A surface crowded with arginine and lysine poses an awkward chemical problem: its long, flexible side chains are well hydrated, and a binder must make up for the water it displaces. The site studied here, on a helix-turn-helix domain-containing protein from Intestinimonas, mixed such residues with glutamates and a few nonpolar side chains, spread over helices and a loop.

Target sequence: MSEGFLERLKRLRKARKLSQERLAEAIGISYSAYRRYESGERDMPLTVAVRLADLFQVSLDELAGRKG

Starting antibody Fv: VH: QVQLVESGGGVVQPGRSLRLSCAASGFTFSDYGMHWVRQTPDRGLEWVAIIDGNADDNFYADSVKGRFTISRDNYKNTLYLQMNSLRAEDTAVYFCARNPEGVPGDLTIGYWGQGTLVTVSS VL: DIQMTQSPSTLSASVGDRVTITCRASQSVLIFLAWYQQKPGKAPKLLIYKASNLQTGVPSRFSGSGSGTEFTLTISGLQPDDFVTYYCLQDLTGYTFGQGTKVEIK

Predicted starting complex, target first:
């Protein structure tokens, strides 16, 4: 995932006062996996990105930093 | 046995600063997220701040953001709350608290200390 | 921020009664709701976390249910020590306590 995507992800999570552990639990993945996704150590699957968009109530385009 | 002991409360004038400490024992301190929570008779319980075990993330209630700083020293097993620009509405009993489970685990507010009273009055 | 509303604010009951306290969130908190008991002059004590999980050492007469925006704490067979104040807490996005429910002896 791009650095811009990860920066937006962190901003959205922190704006909602969500820990990485709570967010991982809310979307049904392990904390270890989420930590690696957010750090950029491991590429995030599309299915996880969809769950994040749903949790944050934003579109995939907004999460990815695309217009519209 | 989990023990959390707050200290540093007292009476201060508005605009002044105060630092609270919470000494932790009976568990591996760095494995747990820690909270500050305050309480008044008229406003009830109000969460103030959280810091995770690695001190990578911290979050604040909007009412204290920019004035209060949560921190921890994992070597000394101590949690801190630096309270600057104190206001009369910051008067409360301040509790230190730990998550009920370590990482990975539940991140609610689990075990609580006895509290320390902070009074901000002119 | 998510607002939490408890009802009732005060509840009168007798020893042995079954009582229910309700907490409503202004938006979904999924299952991330906890219940606390607080005795006068003491710190709150965690009873229930993630809507229905009983914290270690809490008597089984306490139970929690619900998801989304509506949650209940049920006390089956009230004991003398249960006539105290109860709070809910949402812990999905930030941390927001309800205003409390005082359980009083009738």

All structures and outcomes were model predictions, so experiments might show different effects on binding. Binder residues carry the label HC (heavy chain) or LC (light chain), and residues without a chain label belong to the target. Numbering is sequential along each chain. Each mutant was made from, and compared with, the best design so far, called the incumbent.

## Mutant 1

LC Lys50Asn in CDR-L2 was combined with LC Leu92Glu in CDR-L3, and the modelled interface deteriorated sharply. LC Lys50 had formed a salt bridge with target Glu25, while LC Leu92 had grazed Leu18, Arg22 and Ala26. The mutant could not be placed reliably on the target. Removing the ion pair or setting a charge beside nonpolar residues could each have been responsible.

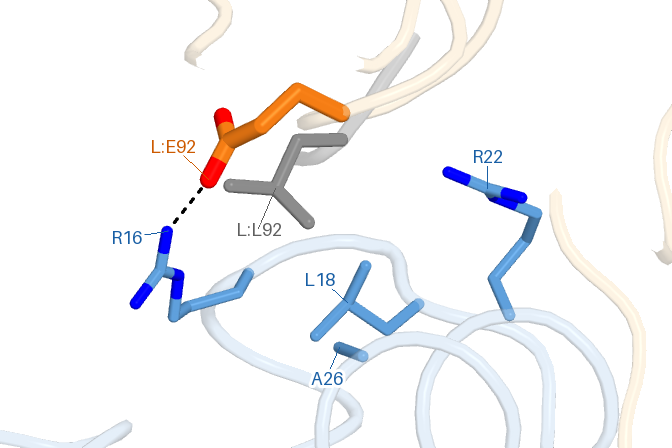
LC Leu92Glu is shown with target Arg16, Leu18, Arg22 and Ala26, with the old side chain gray, the new one orange and target residues blue. In every panel, a dashed line is a polar contact in that particular model; the text counts only contacts that most of the models share.

## Mutant 2

With HC Asp57Glu in CDR-H2, the modelled interface improved, and this mutant became the incumbent. The glutamate kept the aspartate's salt bridges to target Arg13 and Lys14, although it came near the like charge of Glu38. Elsewhere, LC Gly94 gained a main-chain hydrogen bond with Lys17. The extra methylene may have let the carboxylate meet its basic partners with less strain.

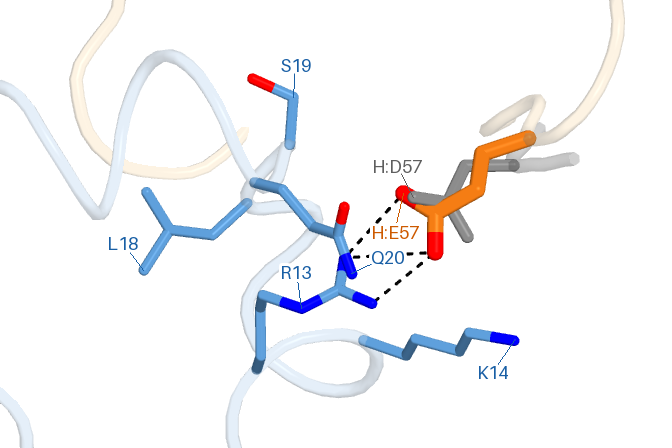
HC Asp57Glu is shown with target Arg13, Lys14, Leu18, Ser19 and Gln20.

## Mutant 3

The CDR-H2 swap HC Asn54Asp left the modelled interface essentially unchanged and was not kept. Neither residue made a stable contact with the target, so the added negative charge apparently lay too far from the basic side chains to matter.

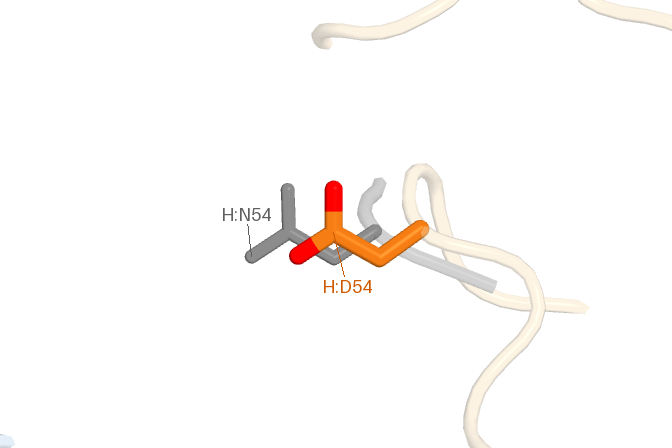
HC Asn54Asp is shown with no target residue near enough to draw.

## Mutant 4

After LC Phe32Gly in CDR-L1, the modelled interface deteriorated. The phenyl ring had rested against target Arg22, Glu25 and Ala26, along one face of a helix. No dependable binding geometry emerged for the glycine mutant, which suggested that the ring helped seat the light chain. The phenylalanine stayed.

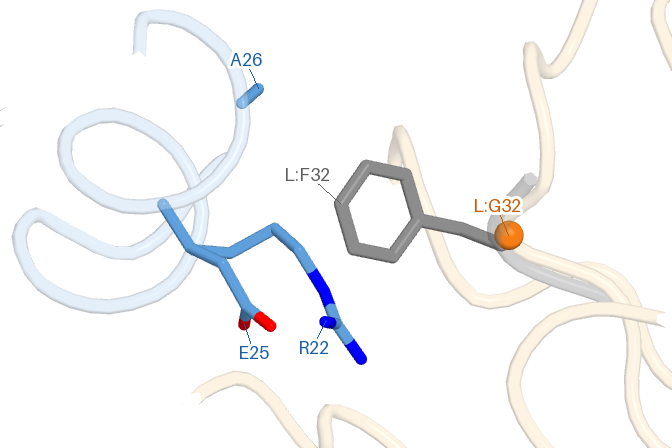
LC Phe32Gly is overlaid on the earlier design's pose, beside target Arg22, Glu25 and Ala26.

## Mutant 5

LC Leu30Phe, also in CDR-L1, caused the modelled interface to deteriorate. The leucine had only brushed target Ala26 and Leu55, whereas the phenylalanine packed against Leu55, and HC Glu57 no longer sat near Glu38. These seemingly favorable changes did not explain the result, and the swap was dropped.

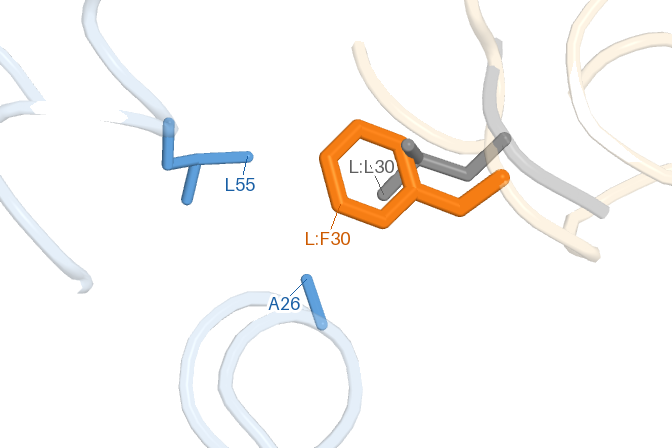
LC Leu30Phe appears with target Ala26 and Leu55.

## Mutant 6

When HC Glu57Lys in CDR-H2 was paired with HC Gly105Asp in CDR-H3, the modelled interface deteriorated severely, and no reliable complex was predicted. The first swap put a positive charge where glutamate had paired with target Arg13 and Lys14. The second put an acid where glycine had lightly touched Glu21. Repulsion was plausible at both sites, but their shares could not be separated.

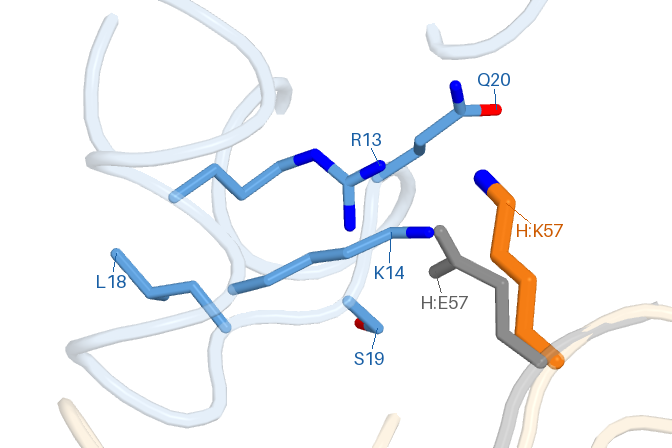
HC Glu57Lys is overlaid on the earlier design's pose, with target Arg13, Lys14, Leu18, Ser19 and Gln20.

## Mutant 7

The reversion HC Glu57Asp came with LC Gly94Ala in CDR-L3, and the modelled interface deteriorated. The aspartate still formed salt bridges with target Arg13 and Lys14. LC Ala94 lay against Lys17 but lacked the glycine's main-chain hydrogen bonds with Arg16 and Lys17, while LC Leu30 gained contact with Ala26. The shorter acid, the lost backbone pairing or both may have been costly, and the incumbent stood.

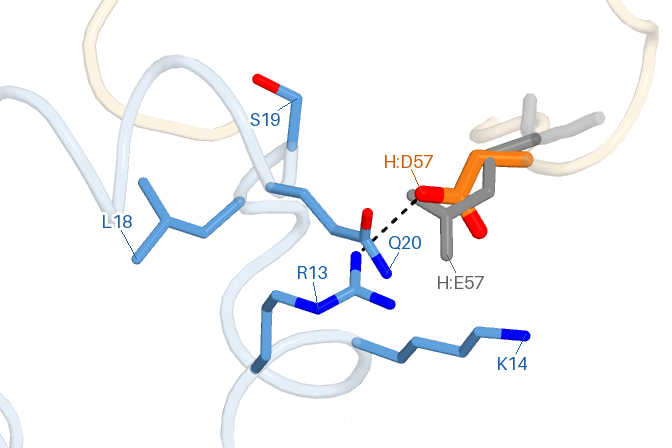
HC Glu57Asp appears with target Arg13, Lys14, Leu18, Ser19 and Gln20.

## Mutant 8

LC Asp91Tyr in CDR-L3 made the modelled interface deteriorate. The tyrosine preserved a backbone hydrogen bond to target Arg22 but gave up the salt bridge to it, and HC Glu57 lost its pairing with Lys14. A new hydrogen bond from LC Tyr95 to Arg22 and packing of HC Leu107 against Glu21 did not compensate. The arginine appeared to prefer an acidic partner here, and the aspartate remained.

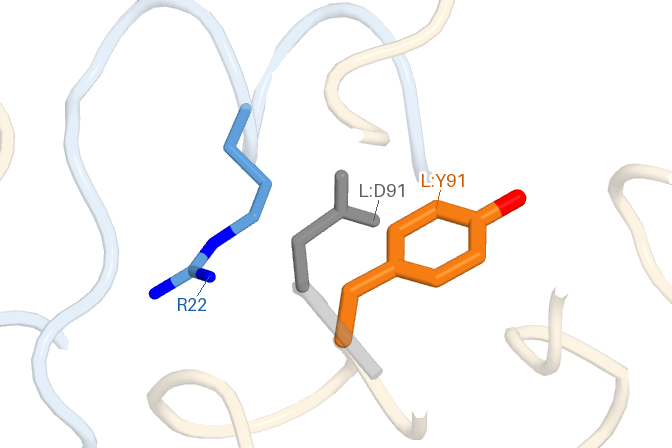
LC Asp91Tyr is shown beside target Arg22.

## Mutant 9

With HC Gly53Ala in CDR-H2 and LC Asp91Glu in CDR-L3, the modelled interface improved, and both swaps were carried forward. HC residue 53 had no persistent target contact in either form. LC Glu91 retained the salt bridge and backbone hydrogen bond to target Arg22, while LC Gly94 lost its bond to Lys17. The contacts thus offered no clear explanation. The longer acid may have fitted better, or the alanine may have steadied its loop, but neither was tested alone.

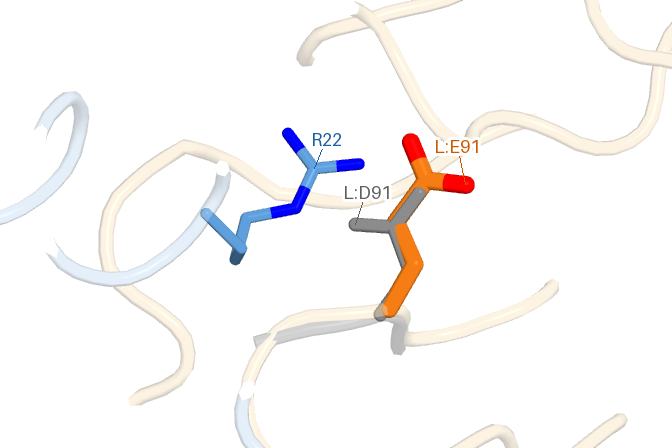
LC Asp91Glu is shown beside target Arg22.

## Mutant 10

HC Val103Ser in CDR-H3 made no appreciable difference to the modelled interface, so the valine stayed. Neither side chain engaged the target consistently, which probably explained why a polar group could replace a nonpolar one with so little effect.

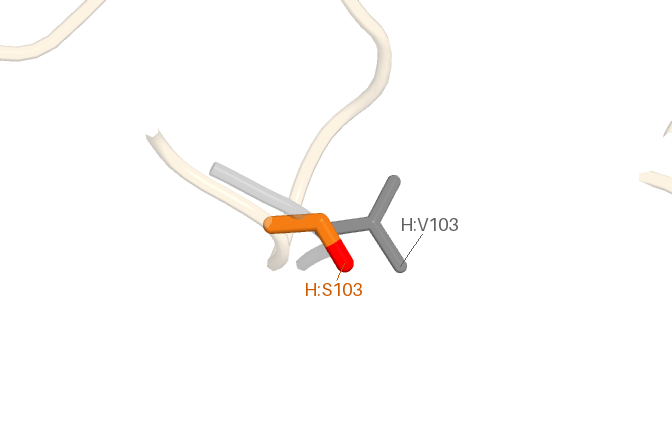
HC Val103Ser appears with no target residue close enough to draw.

## Mutant 11

Following LC Leu92Ile in CDR-L3, the modelled interface deteriorated. The isoleucine packed against target Leu18 and Arg22, which the leucine had merely skimmed along with Ala26. Closer contact therefore did not account for the outcome. Branching next to the backbone may have suited this loop poorly, and the leucine was retained.

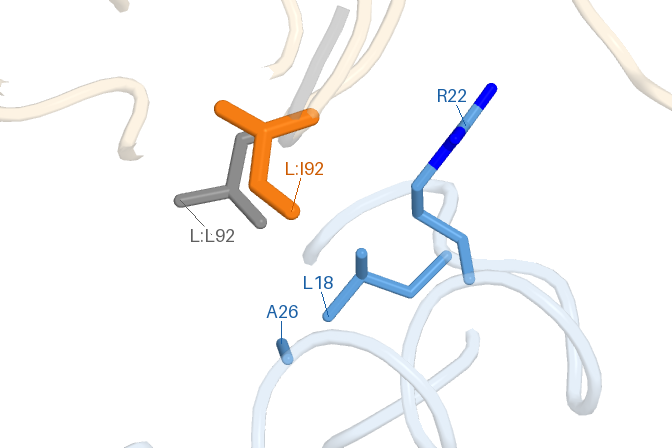
LC Leu92Ile is drawn with target Leu18, Arg22 and Ala26.

## Mutant 12

LC Glu91Asp and LC Gly94Ala were introduced together in CDR-L3, and the modelled interface deteriorated greatly. The aspartate kept the salt bridge and backbone hydrogen bond to target Arg22. The alanine lost the glycine's main-chain bond with Arg16 and made only glancing contact with Arg16 and Lys17. Elsewhere, HC Tyr60 gained a backbone hydrogen bond to Lys17, and LC Leu92 settled against Arg22. As in mutant 7, the added methyl may have disturbed backbone pairing, but again an acid had been shortened at the same time.

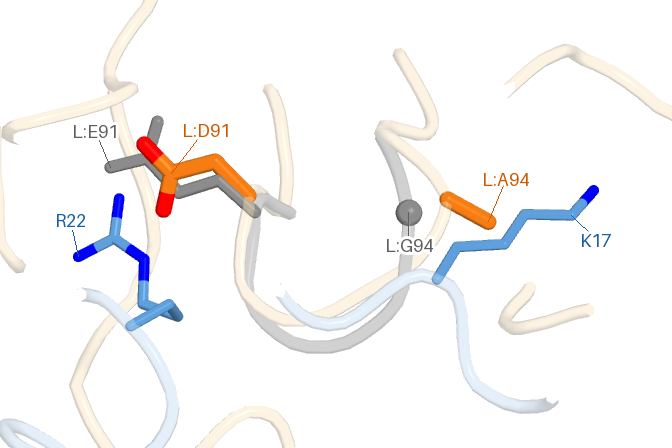
LC Glu91Asp and LC Gly94Ala are shown with target Lys17 and Arg22.

## Mutant 13

Combining HC Phe59Tyr in CDR-H2 with LC Leu92Ile made the modelled interface deteriorate steeply, leaving the binder's placement uncertain. HC Phe59 had lain against target Lys14, Lys17 and Leu18, and LC Leu92 had lightly contacted Leu18, Arg22 and Ala26. Because the isoleucine alone had done less harm to the same incumbent, the tyrosine probably added to the loss, perhaps because its hydroxyl was hard to accommodate in a packed position.

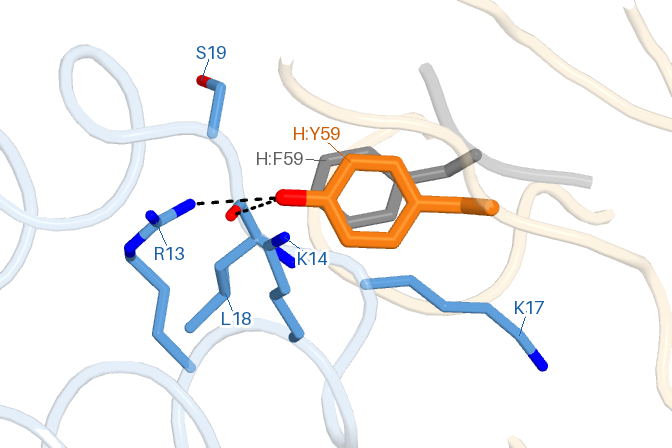
HC Phe59Tyr is drawn with target Arg13, Lys14, Lys17, Leu18 and Ser19.

## Mutant 14

With the adjacent CDR-H2 swaps HC Glu57Asp and HC Asn58Asp, the modelled interface deteriorated. HC Asp57 maintained the salt bridges to target Arg13 and Lys14, and HC residue 58 had no lasting contact before or after. HC Phe59 gained contact with Ser19, while Lys17 gained a salt bridge with LC Asp1 and a main-chain bond with LC Gly94. These gains left the loss unexplained, although it agreed with the preference for glutamate seen in mutant 2. Neither swap was kept.

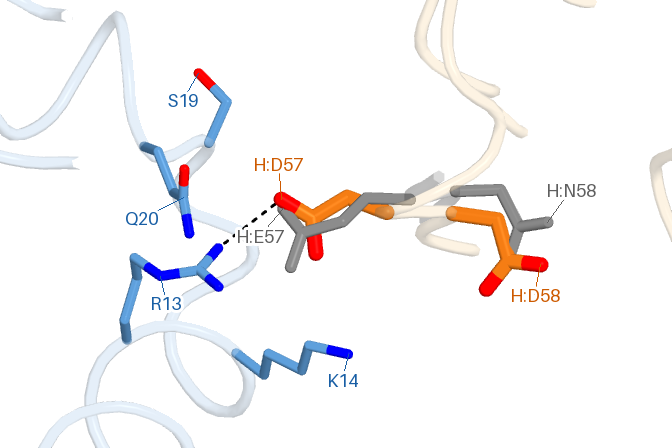
HC Glu57Asp and HC Asn58Asp appear with target Arg13, Lys14, Ser19 and Gln20.

## Mutant 15

HC Glu57Gly was tested alone, and the modelled interface deteriorated drastically. The swap removed the carboxylate that had paired with target Arg13 and Lys14, and the prediction no longer settled on a trustworthy complex. This supported an anchoring role for the acid, though glycine may also have loosened CDR-H2.

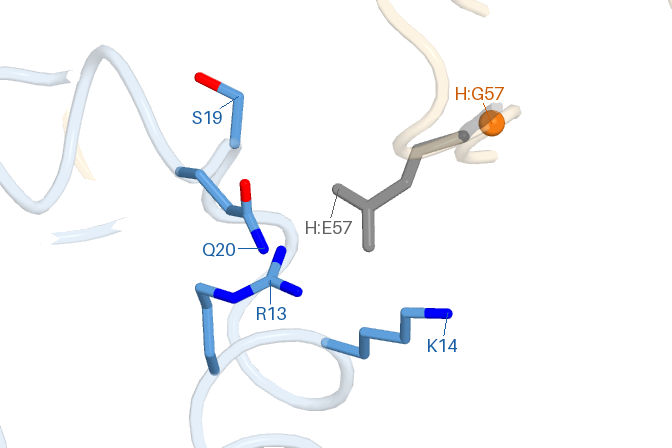
HC Glu57Gly is shown with target Arg13, Lys14, Ser19 and Gln20.

## Mutant 16

LC Thr93Met in CDR-L3 improved the modelled interface and gave a new incumbent. The threonine had packed against target Arg16 and Leu18, and the methionine kept these contacts while extending to Leu55. Its long, flexible, nonpolar side chain probably suited the patch formed by these leucines. Elsewhere, HC Phe59 reached Ser19, LC Leu92 packed against Arg22, and LC Asp1 in the framework formed a salt bridge with Lys17, although LC Gly94 lost its main-chain bond with Arg16.

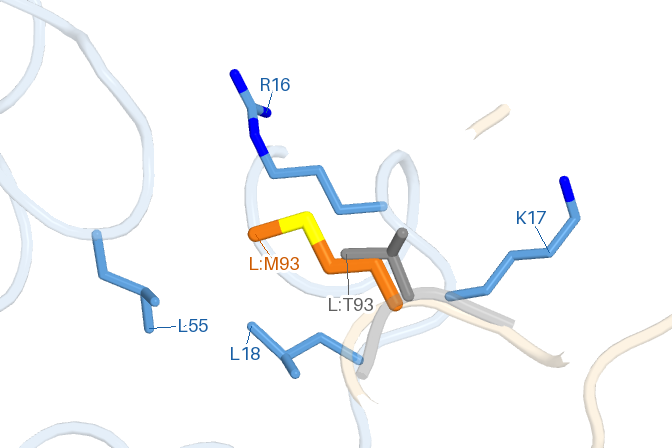
LC Thr93Met is drawn with target Arg16, Lys17, Leu18 and Leu55.

## Mutant 17

When HC Val103Ser recurred on the new incumbent, the modelled interface held roughly level. Where the valine had made no stable contact, the serine now formed a hydrogen bond to target Glu21, and LC Gly94 regained its bond with Arg16. The new bonds may have done little more than replace bonds to water. The swap was not adopted.

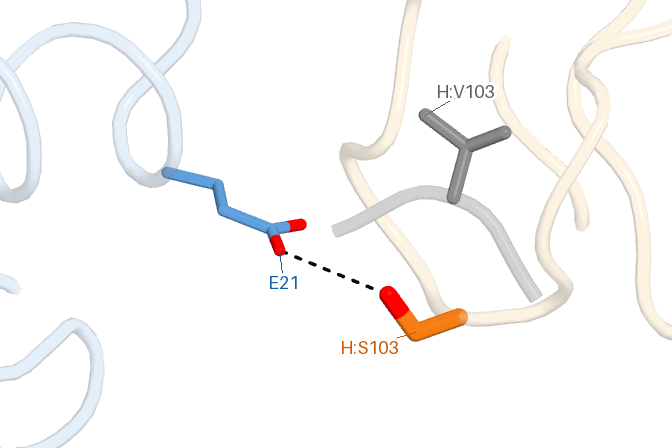
HC Val103Ser appears with target Glu21, with the old binder overlaid on the new pose.

## Mutant 18

LC Glu91Gln was paired with LC Leu92Trp in CDR-L3, and the modelled interface deteriorated. In this incumbent LC Glu91 showed only a backbone hydrogen bond to target Arg22, which the glutamine preserved. The tryptophan spread over Leu18, Arg22, Ala26 and Leu55, where the leucine had packed only against Arg22. HC Phe59 lost Ser19 and LC Phe32 lost Ala26, while HC Glu57 pressed against Lys14 and approached Glu38, and LC Lys50 no longer lay near Arg22. The bulky indole may have shifted the fit, or the lost charge may have weakened the predicted attraction to the arginine.

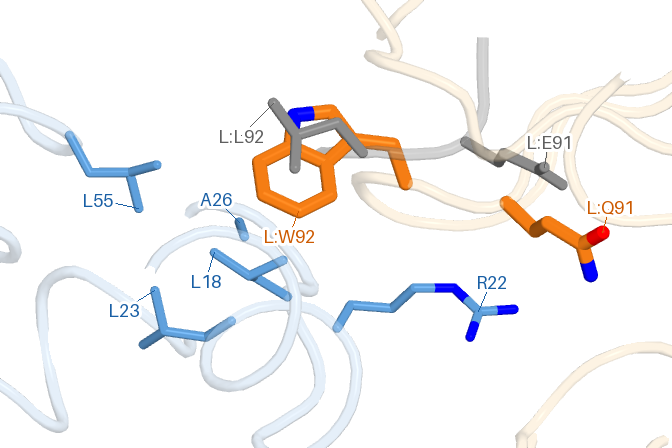
LC Leu92Trp and LC Glu91Gln are shown with target Leu18, Arg22, Leu23, Ala26 and Leu55.

## The resulting design

Mutant 16 was the best design overall, carrying HC Gly53Ala, HC Asp57Glu, LC Asp91Glu and LC Thr93Met. Its modelled interface was greatly improved over the start, and the complex was predicted with confidence.

Final sequence: VH: QVQLVESGGGVVQPGRSLRLSCAASGFTFSDYGMHWVRQTPDRGLEWVAIIDANADENFYADSVKGRFTISRDNYKNTLYLQMNSLRAEDTAVYFCARNPEGVPGDLTIGYWGQGTLVTVSS VL: DIQMTQSPSTLSASVGDRVTITCRASQSVLIFLAWYQQKPGKAPKLLIYKASNLQTGVPSRFSGSGSGTEFTLTISGLQPDDFVTYYCLQELMGYTFGQGTKVEIK

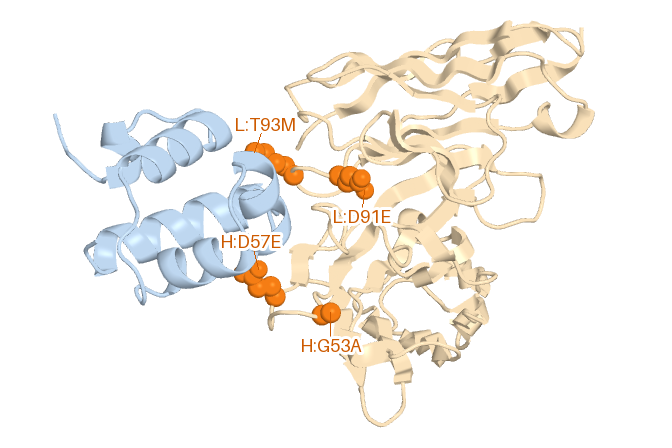
The whole final complex is shown with the target pale blue, the binder pale orange and the side chains that differ from the start as orange spheres.

## What the predictions favored

The predictions favored acids placed directly against the target's basic residues. The clearest case was HC position 57, where glutamate served Arg13 and Lys14 better than aspartate. An acid was also preferred at LC position 91, beside Arg22, although the advantage of glutamate there was never isolated. Target Lys17 was held by the framework residues HC Trp47, HC Asp62 and LC Asp1, and Glu25 by LC Lys50.

Around these charges, the favored design placed phenylalanine at HC position 59 over Lys14 and the adjoining loop, phenylalanine at LC position 32 against the Arg22 helix, and methionine at LC position 93 reaching Leu18 and Leu55. It kept leucine at LC positions 30 and 92, and glycine at LC position 94 for backbone pairing.

The predictions argued against removing the acids at HC position 57 and LC position 91, deleting the ring of LC Phe32, or replacing LC Leu30 with phenylalanine or LC Leu92 with isoleucine. HC Tyr59, HC Asp105, LC Asn50, LC Glu92, LC Trp92 and LC Ala94 were also suspect, but only on the evidence of paired swaps. Charge added away from the target brought no predicted benefit, and extra contacts alone were an unreliable guide to a better modelled interface.